RecX is a bacterial regulatory protein that modulates the recombinase RecA. The site considered here is mostly helical and rich in arginine and lysine, with a few aromatic and acidic side chains among them.

The target sequence is: MSSEDIAALRRAAIGLLARREHSRFELQHKLARRDDVCAEDITAVLDELEAERLLSDQRFAEVYAVSRLDRGYGPLRIGAELRTRGVSEALVSVILAGLDEDWQPCLSRFARKRFGESLDSDTRTRAKRYAFLRGRGFTMTQIDRLFRPRADD

The starting design, an 88-residue minibinder, is: MTYKEKVAKLAKEFDDFADEARAIGGGKEAKDAADKADAKEDAADDLAFKMIDENPKLSKLVGKLFDLLDVVENTYNLLKKKLEADDD

Co-folded model of the target and the binder:
């Protein structure tokens, strides 16, 4: 209600955004940790920051997805993480589709670093590696392609 | 355990982990610690997802989990820098 309360919330929000991009939902919940803060004041601050383009779910999701992809996470995991942070399903779909040509090279790079240059292994080891990569959020099709030689081989 | 207790447990674990990471020099120890950072992120993300699904009014606890995820990300970045220094 008071202009001092709004100014304090805005300062806190800008401090968080200066360190990295946030989703609106993520920033809302961080600001909610403060004592004596009402939901209406948080909403007003977030609306101002979005209007000023200091807060953007799209920029957050783009930066987040690339960062997680570089750490060896697949589309299923990254999509779930974005949804947990309140990014809309429509935006998640667009972000993940924009990386369609990056998933398989990333998976190959990550798998070779994690398991070694030769991906050839016995059935038990392959099953353990498959389960590990499924946990990283890669699809069955992506993992199958990784372990299968080219059709002309 | 309650969600409050689970969040408090993760907070202590993440703070201890960050302290341990500062003492790590590099090499295999830093690589192993970076894998542990990934696992800690997964645990916090999974807990946040469950809390959001079950009770949207857990806003303060969800906010705490988002802060803890920043602690782990900072720790991961520290470990990554130690690994890059070894490559030089």
């Amino acid at each position: 209600m008071s202009s001092e309360d709004i100014a304090a919330l805005r300062r806190a929000a800008i401090g968080l955004l200066a360190r990295r991009e946030h989703s609106r939902f993520e920033l809302q919940h961080k600001l909610a940790r403060r004592d004596d803060v009402c939901a209406e004041d948080i909403t007003a601050v977030l609306d101002e920051l979005e209007a000023e383009r200091l807060l953007s779910d799209q920029r957050f999701a783009e930066v987040y997805a690339v960062s997680r992809l570089d750490r060896g996470y697949g589309p299923l995991r990254i999509g779930a993480e974005l949804r947990t942070r309140g990014v809309s399903e429509a935006l998640v779909s667009v972000i993940l589709a924009g990386l369609d040509e990056d998933w398989q090279p990333c998976l190959s790079r990550f798998a070779r670093k994690r398991f070694g240059e030769s991906l050839d292994s016995d059935t038990r080891t392959r099953a353990k590696r498959y389960a590990f990569l499924r946990g990283r959020g890669f699809t069955m099709t992506q993992i199958d392609r990784l372990f299968r030689p080219r059709a002309d081989d | 355990m309650t969600y409050k207790e689970k969040v408090a447990k993760l907070a202590k674990e993440f703070d201890d982990f960050a302290d341990e990471a500062r003492a790590i020099g590099g090499g295999k120890e830093a690589k192993d610690a970076a894998d542990k950072a990934d696992a800690k992120e997964d645990a916090a993300d999974d807990l946040a997802f469950k809390m959001i699904d079950e009770n949207p009014k857990l806003s303060k606890l969800v906010g705490k989990l988002f802060d803890l995820l920043d602690v782990v990300e900072n720790t991961y970045n520290l470990l990554k820098k130690k690994l890059e220094a070894d490559d030089d």

Nothing here has been tested at the bench, and all structures and changes in binding are model predictions.

The binder initially engages the target through its second and third helices. On the second, acidic residues face target R68, R71, R77, R85 and R136. On the third, F66 lies among target F25, E26, H29, K30 and R85, while D67 and D70 pair with nearby basic residues. Each variant is compared with the parent sequence, meaning the best design up to that point.

Should the binder carry F49E and D53N, its affinity for the target is predicted to rise. On the second helix, F49 rests against target T84, whereas glutamate only grazes it, and position 53 has no lasting contact before or after. Binder D67 also gains packing against target K30. Neither substitution can be credited alone, but both are carried forward in the parent sequence.

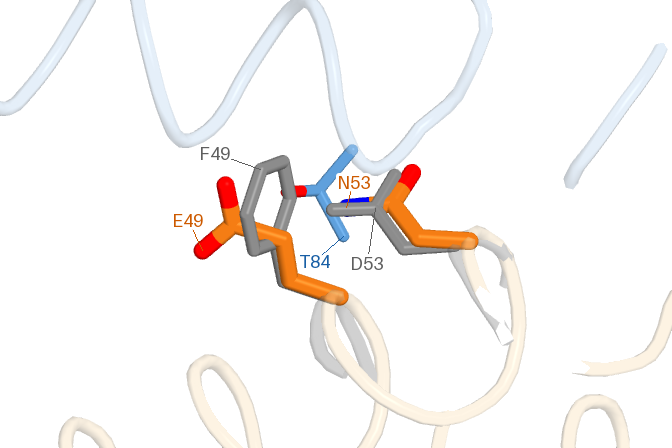
F49E and D53N near target T84, with old side chains in gray, new ones in orange and target residues in blue. Only one of the repeated predictions is pictured each time, with dashes for its possible hydrogen bonds; the text counts only contacts that most of the models share.

With E49L, the predicted affinity falls. Leucine makes as little contact with target T84 as glutamate does, so the contacts do not explain the loss. A negative charge may suit this basic surface better than a largely unburied hydrophobic group.

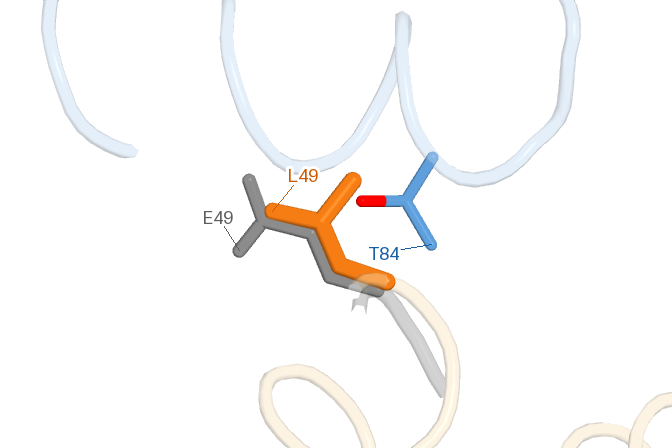
E49L beside target T84.

When F66H is assessed, the binder is predicted to underperform the parent sequence by a wide margin. The variant cannot be placed reliably on the target, so its contacts are unknown. Histidine is smaller and more polar than phenylalanine, and is probably a poor filler for the space bounded by target F25, E26, H29, K30 and R85.

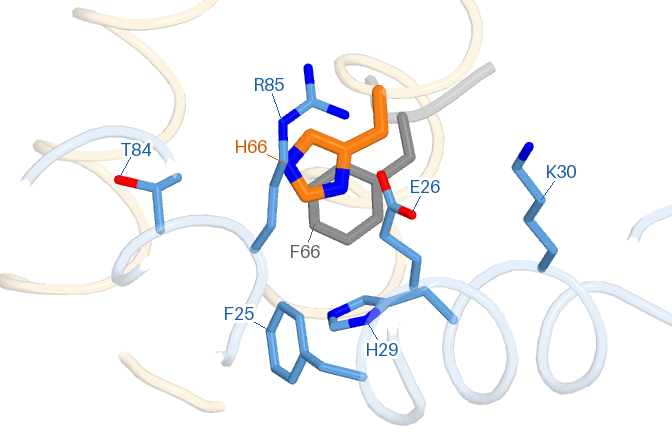
F66H among target F25, E26, H29, K30, T84 and R85.

The binder carrying Y76Q falls far short of the parent sequence in modelled binding. On the third helix, Y76 lies against target R71. Glutamine offers a hydrogen bond instead, and binder D38 loses its salt bridge to the same arginine. The aromatic ring may both support R71 and hold it in place for its acidic partners.

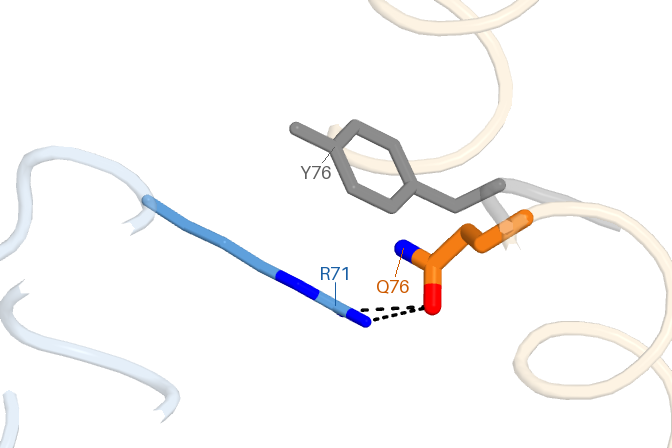
Y76Q beside target R71.

Engineered into the parent sequence, G63S is predicted to loosen binding. This third-helix glycine only skims target H29, K30 and R33, whereas serine presses against H29 and R33 and hydrogen-bonds to the latter. Although the second helix gains some contacts, binder K64 loses its packing on target R33, F66 its packing on K30, and D38 its hydrogen bond to Y73. Even a small side chain here seems to disturb the fit of its neighbours.

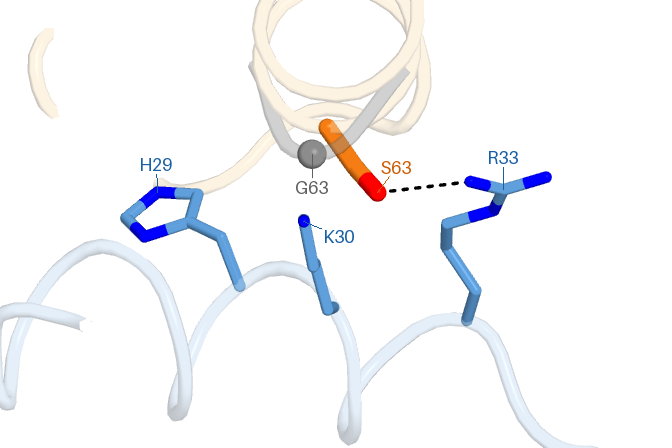
G63S facing target H29, K30 and R33.

Should the binder carry K60R, its affinity is expected to fall. Near the start of the third helix, K60 lies along target A32 and R33 and forms a salt bridge with target D35. Arginine keeps the bridge and the R33 contact and adds a hydrogen bond to the R33 backbone, but leaves A32. Shape therefore seems to matter here as well as charge.

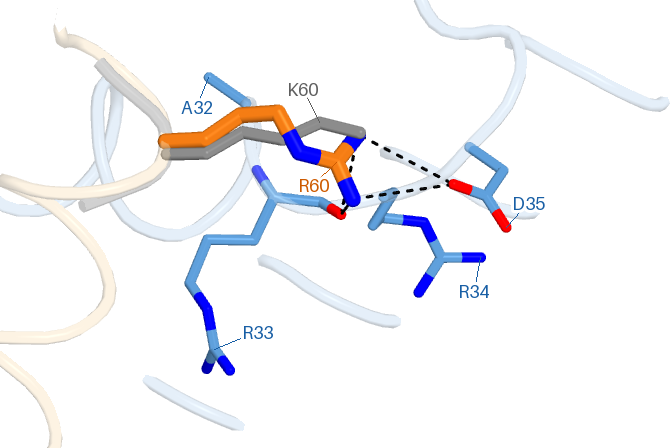
K60R near target A32, R33, R34 and D35.

With V62M, the computed affinity drops sharply. Both side chains rest on target H29, so the contacts offer no clear explanation. Compact, branched valine may fit there better than long, flexible methionine.

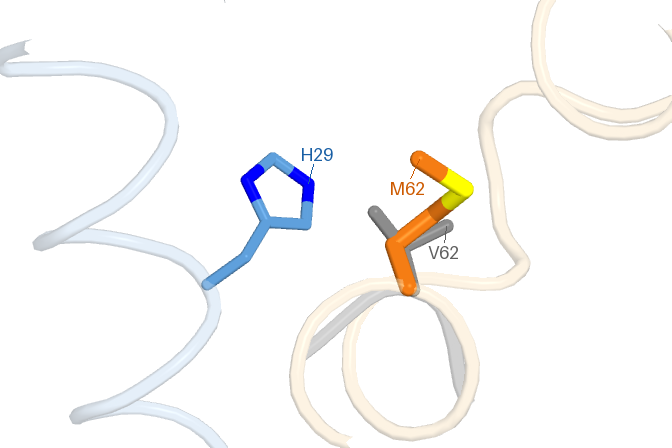
V62M against target H29.

On assessment of G63E, predicted binding is far below that of the parent sequence, and no dependable pose emerges. Target K30 and R33 might seem inviting to a glutamate, but together with the serine variant, this result suggests that there is too little room for a side chain.

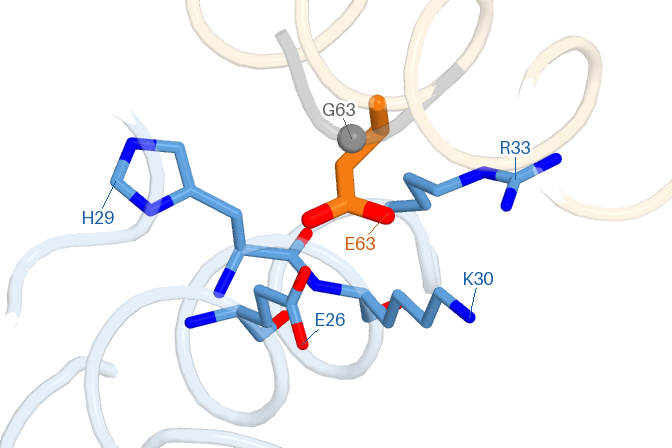
G63E near target E26, H29, K30 and R33.

The binder carrying D45K is predicted to underperform the parent sequence. On the second helix, D45 pairs with target R85 but sits close to the like charge of E81. Lysine reverses this arrangement, pairing with E81 and hydrogen-bonding to target Y64 while approaching R68 and R85. Binder D46 also loses its salt bridge to target R77. The surrounding arginines appear to count for more than the glutamate.

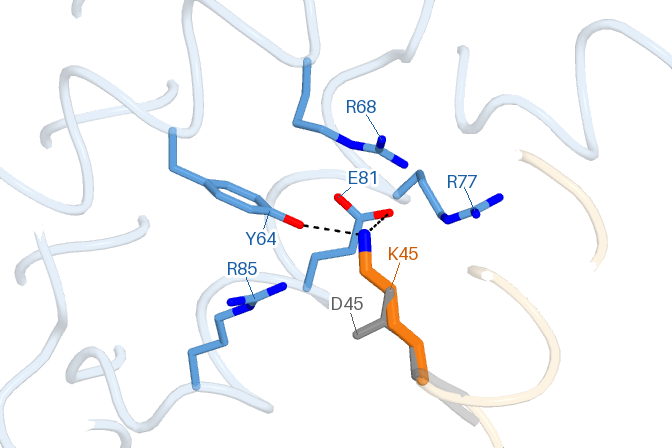
D45K among target Y64, R68, R77, E81 and R85.

Introduced into the parent sequence, I52W greatly loosens predicted binding. Late in the second helix, I52 nestles against target F25 and T84, whereas the tryptophan variant has no trustworthy placement. The indole ring is probably too bulky for this patch.

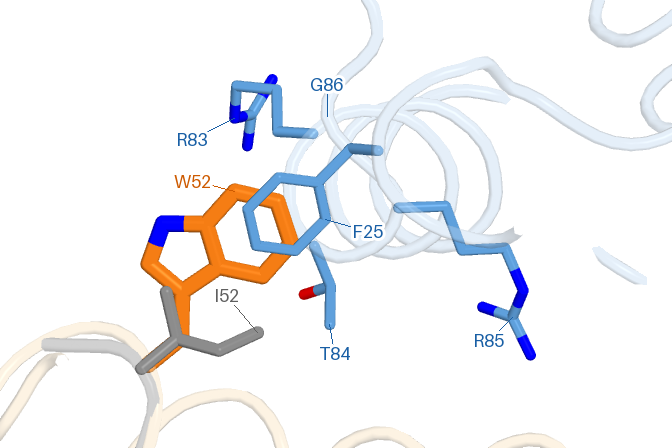
I52W near target F25, R83, T84, R85 and G86.

Should the binder carry E41A and E73I, its affinity is predicted to fall steeply. On the second helix, E41 forms salt bridges with target R68 and R71, and on the third, E73 pairs with R71 in the starting design. The variant's pose is too uncertain to interpret. Removing acidic partners from these arginines is a plausible cause, though the two substitutions cannot be separated.

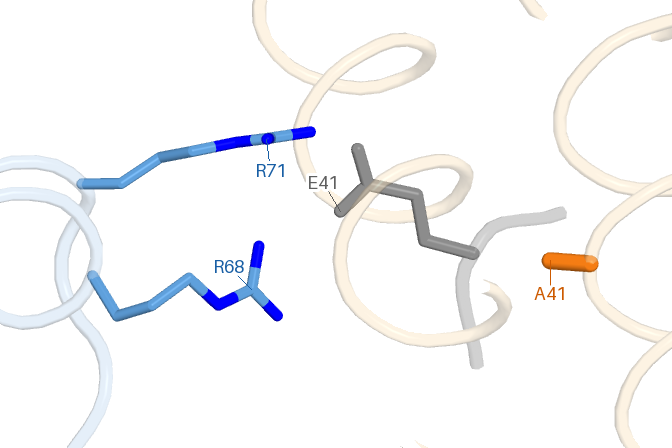
E41A near target R68 and R71, with the variant laid onto the earlier design's pose.

With L69A, the predicted affinity stays about where it was. Either side chain at this third-helix position merely brushes target R85, although binder D38 loses its hydrogen bond to target Y73. The leucine seems to contribute little to the interface, and the parent sequence is retained.

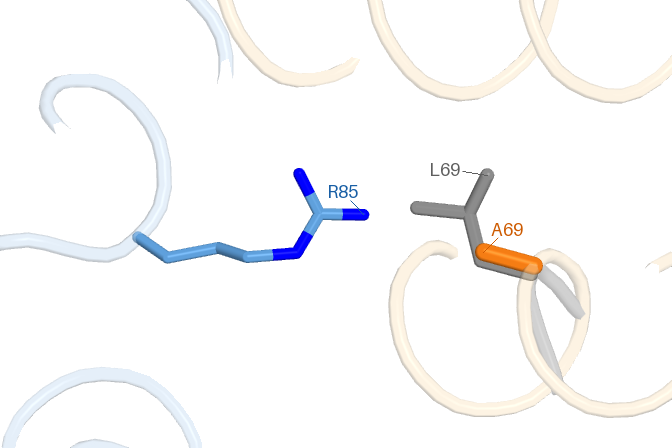
L69A near target R85.

When K60L is assessed, the binder falls well behind the parent sequence in computed binding. Leucine preserves the packing on target A32 and R33 but cannot pair with target D35. Hydrophobic contact alone appears insufficient at this position.

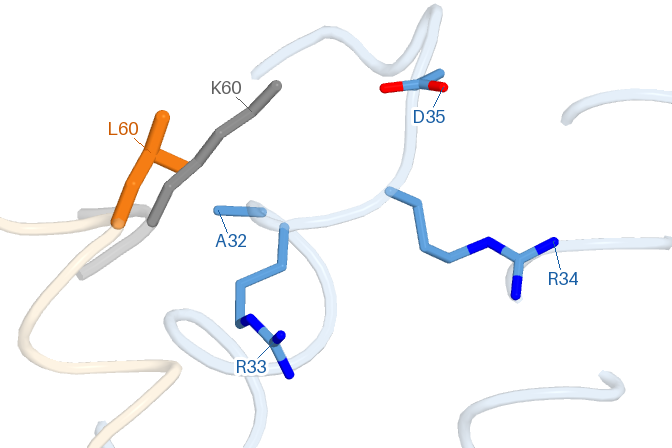
K60L near target A32, R33, R34 and D35.

The binder carrying D42N and K60Q is predicted to bind far less well than the parent sequence. On the second helix, asparagine replaces the salt bridge to target R77 with a hydrogen bond and removes a like charge near target E81. Glutamine at 60 hydrogen-bonds to the backbone of target A32 but gives up the lysine's packing and salt bridge. The earlier substitutions at 60 make it the likelier cause, though this variant alone cannot show that.

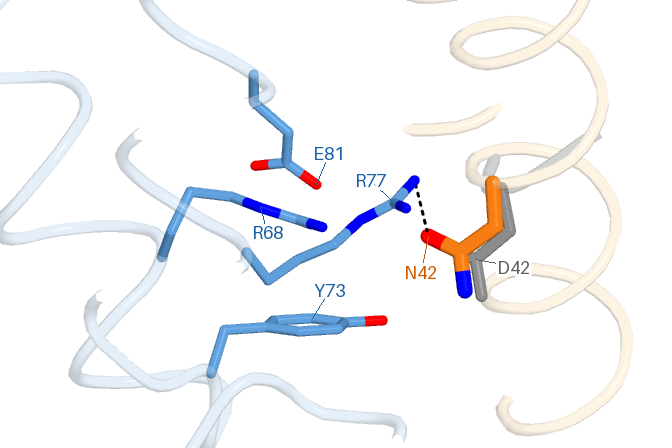
D42N near target R68, Y73, R77 and E81.

Placed in the parent sequence, E41Y markedly weakens modelled binding. Tyrosine hydrogen-bonds to target R68 and lies against R71, but the salt bridges to both are gone and the binder shifts. Binder D45 and E49 find new partners, while binder D35 loses target R114 and binder D38 loses target Y73 and R136. The glutamate may help set the position of the whole helix.

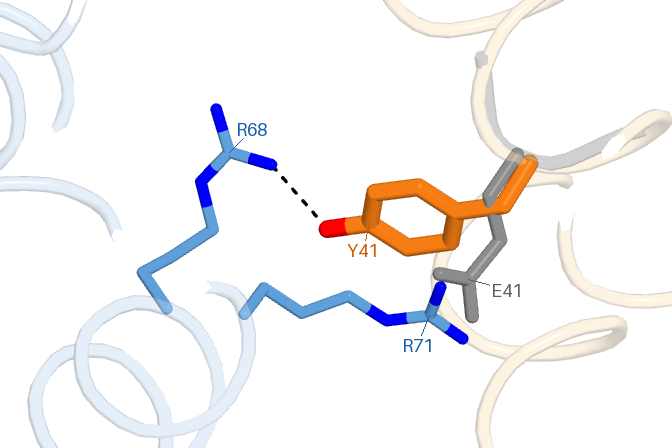
E41Y near target R68 and R71, with the old binder laid onto the new pose.

Should the binder carry D42N alone, its affinity is predicted to rise substantially. Asparagine still packs against target R77 and exchanges the salt bridge for hydrogen bonds, including one involving the backbone. The gain plausibly comes from holding R77 without placing a negative charge beside target E81. Elsewhere, binder L58 settles against target Q28, H29 and A32, and K60 loses its salt bridge to target D35, so that bridge cannot fully explain the preference for lysine. D42N is kept, and its result points to K60Q as the damaging substitution in the earlier pair.

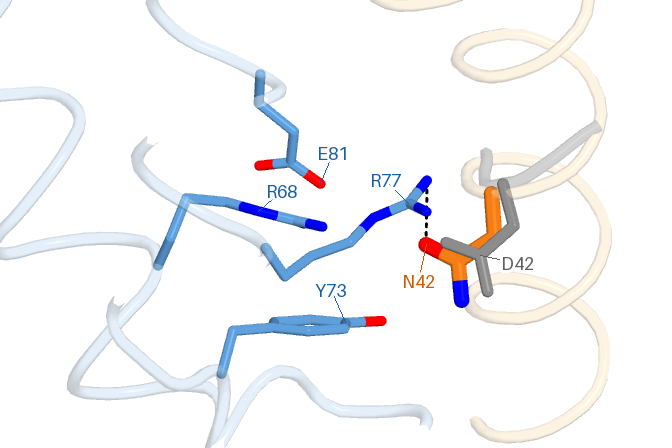
D42N near target R68, Y73, R77 and E81.

The best design overall thus carries D42N, F49E and D53N. Its interface is modelled with confidence, and it is predicted to bind far better than the starting design.

Its sequence is: MTYKEKVAKLAKEFDDFADEARAIGGGKEAKDAADKADAKENAADDLAEKMINENPKLSKLVGKLFDLLDVVENTYNLLKKKLEADDD

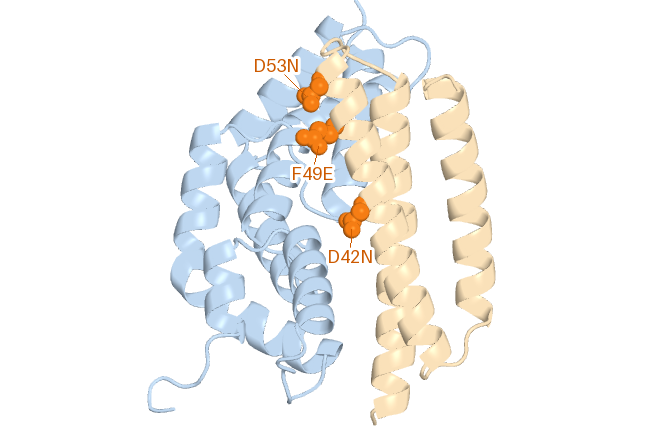
The final complex, with the target in pale blue, the binder in pale orange and side chains that differ from the start as orange spheres.

For this target, the predictions favor a binder that meets the basic surface with well-placed acids. Binder E41 pairs with target R68 and R71, and D45 with R85, and neither benefits from the replacements tried. Binder D35, D38, D46, D67 and D70 extend this pattern, although they are not varied, and glutamate is preferred to leucine at 49. Position 42 is the exception, where a neutral amide suits the space between target R77 and E81.

The predictions also favor closely fitted packing from the binder: phenylalanine at 66, tyrosine at 76 against target R71, isoleucine at 52, valine at 62, lysine at 60 and glycine at 63, while position 69 tolerates alanine. They argue against larger side chains at 52, 62 and 63, more polar replacements for the aromatic rings at 66 and 76, and a positive charge at 45. An added hydrogen bond is not in itself a reason to expect tighter binding, particularly when it costs existing packing.